The starting design was a 112-residue nanobody set against the strands and a helical stretch of an anti-sigma regulatory factor (Ser/Thr protein kinase) from Desulfonatronum.

Target: MRQNNPPGFDRLSLPAEYSSLDTFQEFVQERAESAGLPPSAYLKIVMVQEEVLLNIFKNAYPPERQGLVELACGQQEDGQGFLVRYTDQGRPFDPLSAPPPDVTLDIDDREEGGLGILLMKKMSRSQHYQREGDSNILELVFDP

Starting design: EVQLVESGGGLVQAGGSLRLSCVASGITVRYAPLAWYRQPPGNERDWVATIYRKYIYYADSVKGRFTVSRDNAKNTLYLQMNSLEPEDTATYYCWDHQYDIWGQGTLVTVSS

Structure prediction before any mutation:
Amino acid sequence: MRQNNPPGFDRLSLPAEYSSLDTFQEFVQERAESAGLPPSAYLKIVMVQEEVLLNIFKNAYPPERQGLVELACGQQEDGQGFLVRYTDQGRPFDPLSAPPPDVTLDIDDREEGGLGILLMKKMSRSQHYQREGDSNILELVFDP
Amino acid sequence: EVQLVESGGGLVQAGGSLRLSCVASGITVRYAPLAWYRQPPGNERDWVATIYRKYIYYADSVKGRFTVSRDNAKNTLYLQMNSLEPEDTATYYCWDHQYDIWGQGTLVTVSS
């Protein structure tokens, strides 16, 4: 394995709370920039990541439990794109599985999660969720 | 090669203070996202604190009592522990997020 390039991913783990957002944003942007992504590409990552992280902060852990979220990111080899992976140990939660539309909700209560899914699919090349043991894992791949 | 070496553990009475050190090689403490974890006897490792750039985060159980700092010239990360309680008894580990490298740990025992 080539050692002087990233071994694939740089990682950062922080509490699953809003105060961590800016730090995760700085982390991913620096890595995307260092990998050579232009602003048109890394701004998509930053935009999608905000929605993903806010969803995890809201849903992964109960309010009385301080849990962590791990962000791993890096440029993949052979034109495979820039990978961003989110891992938490919260309750099983697939952010790609939108609940069916609930026509009994008033308009102000809709769309809290649906916009995030739309942004992920619109702005990233691919999205993959899996549950491994006690971990939720969400991977997104972005084109340069 | 990346290495992290913790030191400064020992026996201390409740209410006392200790400062732990984590000397790094193969990485630059100024830029690396580094963390402190602890493992109480017979329990899982618990997150204590993370430092990355100007950002520092603490577990709720240690806020106000523990302080993370670093000395870039010595390439060393510190954990200043004040107002120690018996439940702080644990082996304390330094961890590098990027390389997933742990130190060997340093034991802190807080007696009542």

All structures and effects described here were computed predictions, assessed at the binding interface rather than measured. Numbering is sequential along each chain and follows no antibody scheme.

The binder's CDR2 laid Tyr52, Arg53, Tyr55 and Tyr57 along the target's helical stretch, while His97 and Gln98 of CDR3 met the target strand from Asp10 to Ser13. In the framework, Trp47 rested on target Pro15 and Leu68, and Asp60 on target Gln66.

## Round 1: position 57

Phenylalanine in place of Tyr57 in CDR2 was predicted to weaken binding. The tyrosine had covered target Leu14, Pro15, Ser19, Ser20 and Thr23, hydrogen bonding to Thr23 and the Ser19 backbone. The variant could not be placed reliably, suggesting that the missing hydroxyl had helped anchor the ring.

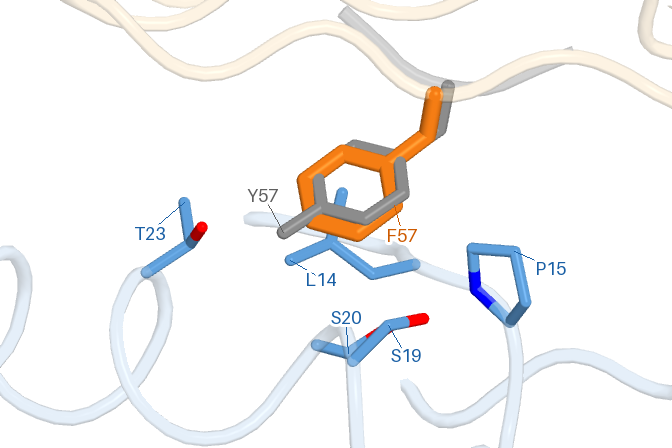
Phenylalanine (orange) in place of Tyr57 (gray), with target Leu14, Pro15, Ser19, Ser20 and Thr23 (blue). Throughout, dashed lines are the polar contacts of just the one model drawn; the description keeps to bonds found in a majority of the models.

## Round 2: position 33

Alanine in place of Pro33 in CDR1 left predicted binding about the same and was not kept. Proline had only grazed target Arg11, Leu12 and Phe27, and alanine still brushed Leu12, so there was apparently little to lose.

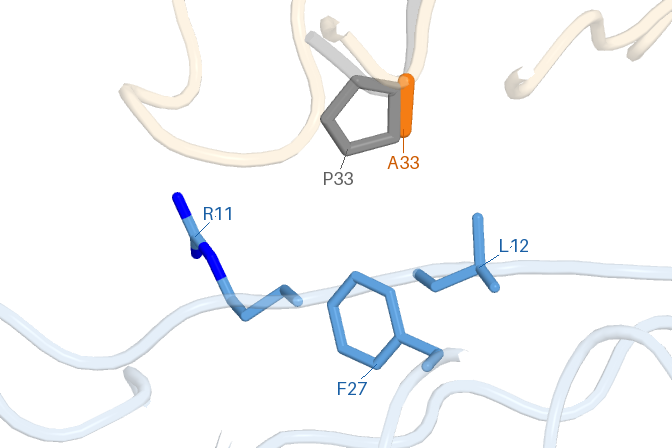
Alanine in place of Pro33, with target Arg11, Leu12 and Phe27.

## Round 3: positions 52 and 95

Together, glycine in place of Tyr52 in CDR2 and arginine in place of Trp95 in CDR3 were predicted to weaken binding. Tyr52 had lain against target Leu12, Thr23 and Phe27 and hydrogen bonded to Glu30 and Arg31, whereas Trp95 had scarcely reached target Glu70. No dependable pose emerged. Losing the tyrosine was a plausible cause, but neither substitution was tested alone.

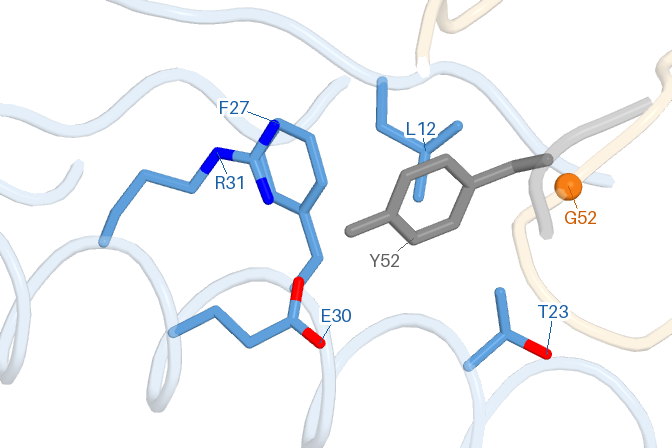
Glycine in place of Tyr52, laid onto the earlier pose, with target Leu12, Thr23, Phe27, Glu30 and Arg31.

## Round 4: position 97

Aspartate in place of His97 in CDR3 was predicted to strengthen binding greatly, and this variant became the parent sequence. Like histidine, aspartate contacted target Leu12 and Ser13 and bonded to the Ser13 backbone. It added a hydrogen bond to the Ser13 side chain and exchanged packing on target Arg11 for a bond from its own backbone. These bonds seemed to outweigh two like-charge approaches, Asp97 to target Glu70 and binder Arg53 to target Arg31.

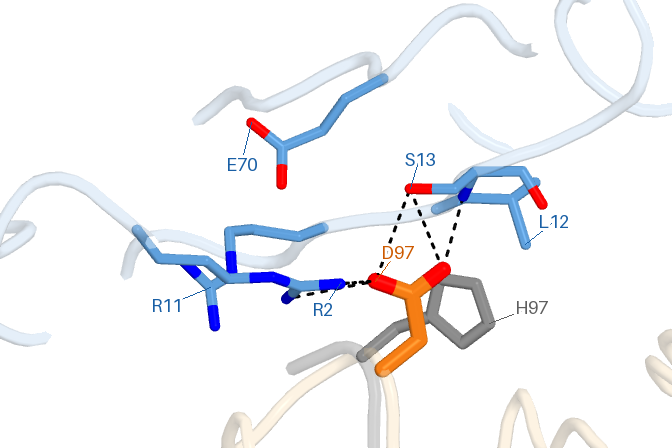
Aspartate in place of His97, with target Arg2, Arg11, Leu12, Ser13 and Glu70.

## Round 5: position 98

Predicted binding strengthened with asparagine in place of Gln98 in CDR3, which was carried forward. Glutamine had touched and hydrogen bonded to target Asp10. Asparagine bonded instead to target Arg11, with both residues' backbones involved. The shorter amide may have suited the spacing to this strand better.

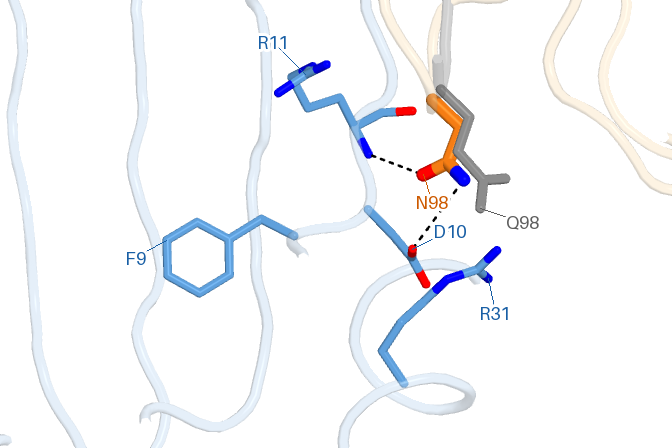
Asparagine in place of Gln98, with target Phe9, Asp10, Arg11 and Arg31.

## Round 6: position 28

Aspartate in place of Thr28 in CDR1 was predicted to strengthen binding and joined the parent sequence. Neither residue made steady contact with the target. Binder Asp97 gained a backbone hydrogen bond to target Arg2, but nothing at position 28 itself explained the result.

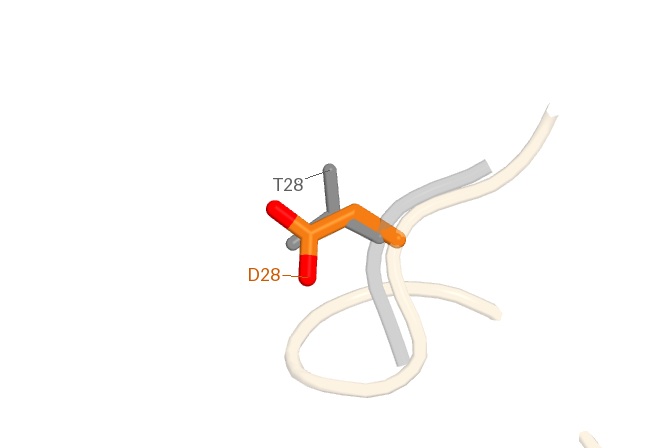
Aspartate in place of Thr28, with no target residue close enough to draw.

## Round 7: positions 53 and 57

Asparagine in place of Arg53 and lysine in place of Tyr57, both in CDR2, were predicted to weaken binding sharply. Arg53 had formed a salt bridge with target Glu30, and Tyr57 had packed and hydrogen bonded around target Ser19. The variant had no trustworthy pose. Either loss could have contributed, and round 1 had already shown position 57 to be sensitive.

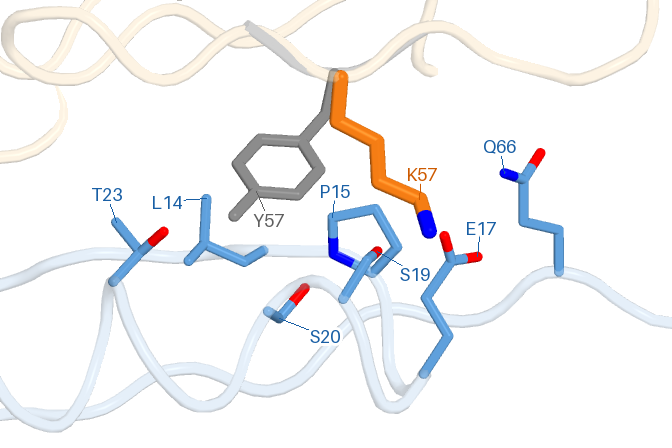
Lysine in place of Tyr57, laid onto the earlier pose, with target residues including Leu14, Pro15, Ser19, Ser20 and Thr23.

## Round 8: position 52

With tryptophan in place of Tyr52, predicted binding weakened greatly. The larger ring still met target Leu12, Thr23 and Phe27 and also reached Glu26 and Glu30, but the hydrogen bond to target Arg31 disappeared. Binder Asp97 also lost its links to target Arg2. Broader packing apparently could not replace these polar contacts.

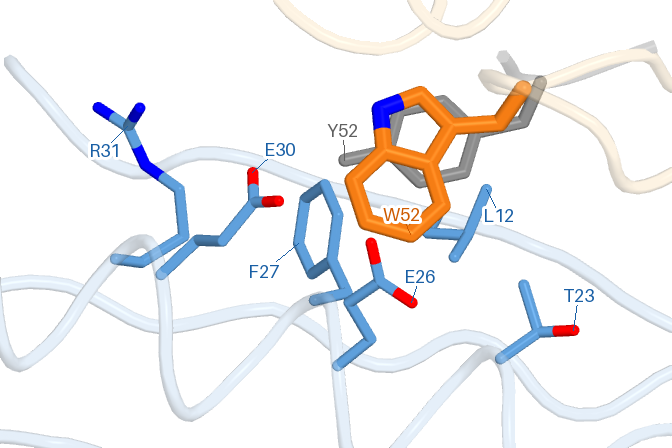
Tryptophan in place of Tyr52, with target Leu12, Thr23, Glu26, Phe27, Glu30 and Arg31.

## Round 9: position 97

Histidine in place of Asp97, restoring the starting residue, was predicted to weaken binding. Histidine regained packing on target Arg11 but gave up the hydrogen bond to the Ser13 side chain, along with a salt bridge and backbone bond to target Arg2. Small gains in CDR2 contacts evidently did not compensate, consistent with round 4.

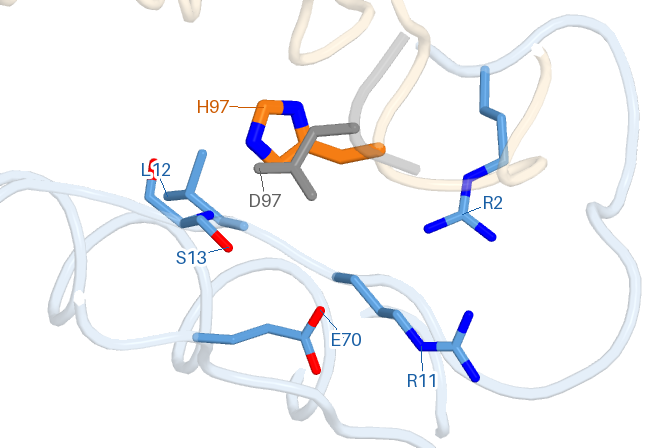
Histidine in place of Asp97, with target Arg2, Arg11, Leu12, Ser13 and Glu70.

## Round 10: position 58

Phenylalanine in place of Tyr58 in CDR2 made no appreciable difference to predicted binding, and tyrosine stayed. Both residues bonded to target Gln66 through their backbone, which probably explained why this hydroxyl was dispensable when that of neighbouring Tyr57 was not.

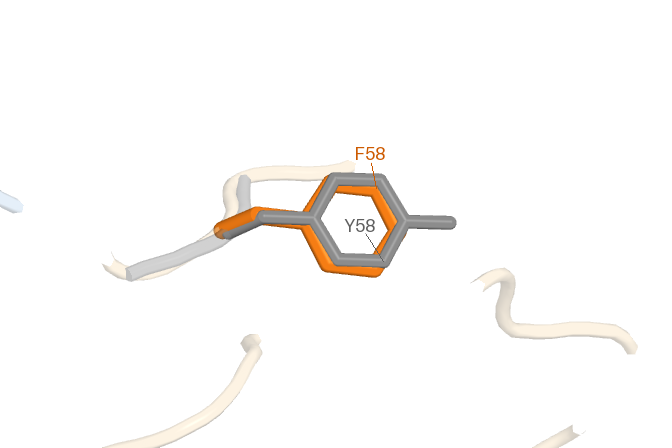
Phenylalanine in place of Tyr58, with no target residue close enough to draw.

## Round 11: position 100

Predicted binding held about level with lysine in place of Asp100 in CDR3, so the parent sequence stood. Aspartate had formed a salt bridge with target Arg2. Lysine paired instead with target Glu70 while lying against the like-charged Arg11, and binder Trp95 and Asp97 lost their Arg2 contacts. The gains and losses may have cancelled.

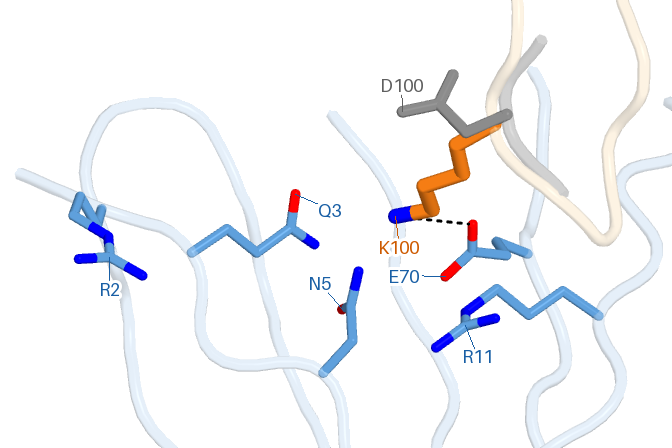
Lysine in place of Asp100, with target Arg2, Gln3, Asn5, Arg11 and Glu70.

## Round 12: positions 53 and 55

Lysine in place of Arg53 and histidine in place of Tyr55 were together predicted to strengthen binding, and both CDR2 substitutions were kept. Arginine had paired with target Glu30 while sitting near Arg31; lysine bridged both Glu26 and Glu30 without that like-charge approach. Histidine preserved the tyrosine's hydrogen bond to target Glu26 and packing on Thr23, and added a bond to Thr23. Either substitution, or both, could have produced the gain.

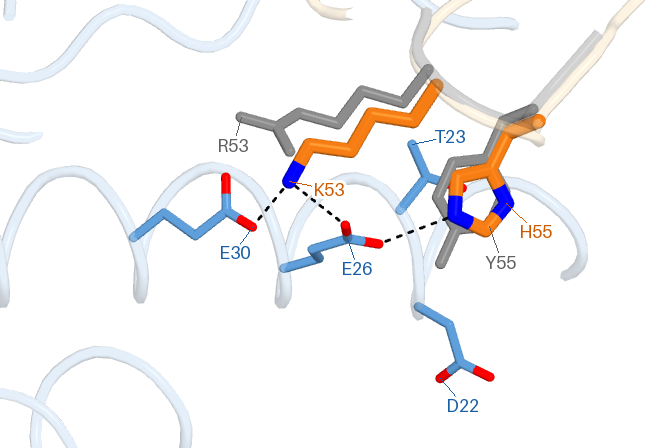
Histidine in place of Tyr55 and lysine in place of Arg53, with target Asp22, Thr23, Glu26 and Glu30.

## Round 13: position 31

Arginine in place of Tyr31 in CDR1 left predicted binding essentially unchanged and was not adopted. Neither side chain engaged the target steadily. Binder Asp97 lost a hydrogen bond to target Ser13 but also its proximity to Glu70, possibly an even trade.

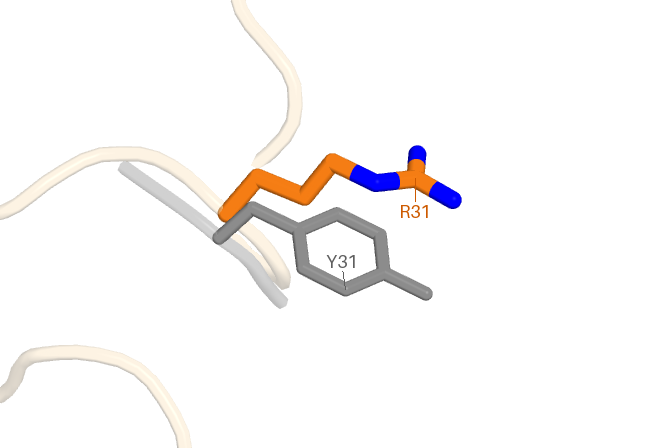
Arginine in place of Tyr31, with no target residue close enough to draw.

## Round 14: positions 33 and 99

Tyrosine in place of Pro33 in CDR1, combined with glutamine in place of Tyr99 in CDR3, was predicted to weaken binding severely. Pro33 had only skimmed target Arg11 and Leu12, and Tyr99 had lightly touched target Arg2, Asn5 and Arg11, yet the variant could not be positioned with confidence. A bulky ring may not have fitted where alanine had, although an effect from position 99 remained possible.

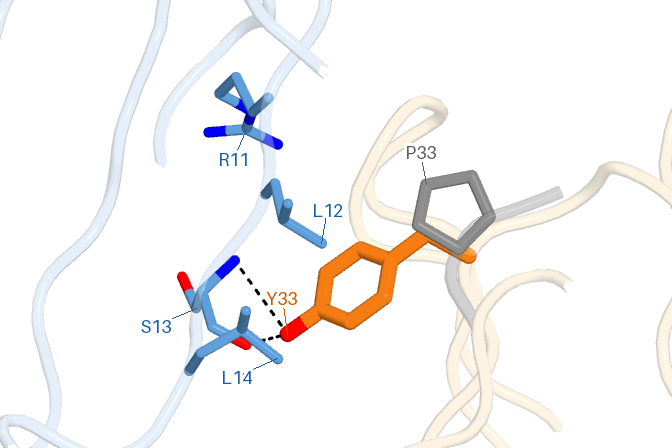
Tyrosine in place of Pro33, with target Arg11, Leu12, Ser13 and Leu14.

## Round 15: position 97

Phenylalanine in place of Asp97 was predicted to weaken binding greatly. Aspartate had rested on target Leu12 and Ser13, bonding to the serine's backbone and side chain. No reliable pose was found for the variant, perhaps because a large nonpolar ring could not satisfy this polar site.

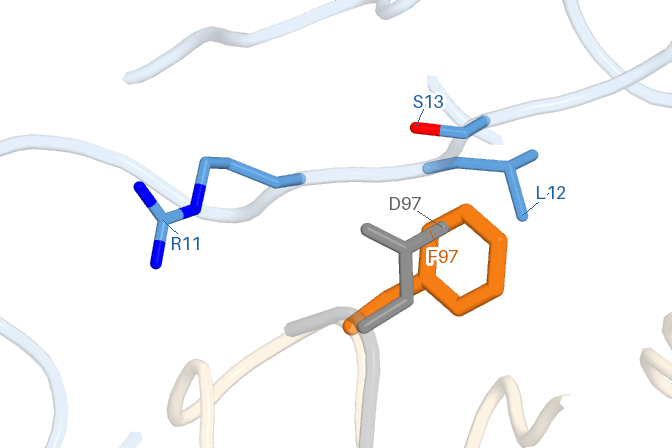
Phenylalanine in place of Asp97, laid onto the earlier pose, with target Arg11, Leu12 and Ser13.

## The final design

The best design was the parent sequence from round 12, carrying Asp28, Lys53, His55, Asp97 and Asn98. It was predicted to bind far more strongly than the start, with a confidently modelled interface.

Final design: EVQLVESGGGLVQAGGSLRLSCVASGIDVRYAPLAWYRQPPGNERDWVATIYKKHIYYADSVKGRFTVSRDNAKNTLYLQMNSLEPEDTATYYCWDDNYDIWGQGTLVTVSS

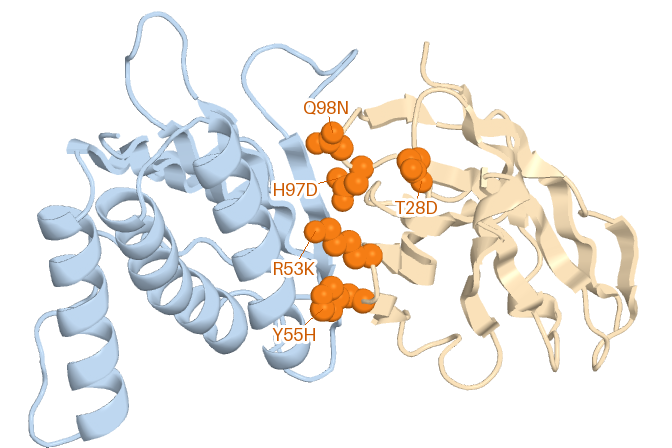
The final complex, with the target pale blue, the binder pale orange and side chains that differ from the start as orange spheres.

Along the target's helical stretch, the predictions favored tyrosines at binder positions 52 and 57, each combining ring packing with hydrogen bonds. Between them, they favored Lys53 and His55 as a pair, offering a positive charge to target Glu26 and Glu30 and a small polar ring to Thr23 and Glu26. Along the target strand from Asp10 to Ser13, they favored short, polar side chains: aspartate at binder position 97 and asparagine at 98. Aspartate was also preferred at 28, for no clear structural reason, while the single substitutions tried at 31, 33, 58 and 100 were neutral.

The predictions argued against removing the binder's Tyr57 hydroxyl, enlarging Tyr52 to tryptophan, or placing histidine or phenylalanine at 97. Glycine at 52, lysine at 57 and tyrosine at 33 also looked best avoided, though each was tried only alongside another substitution.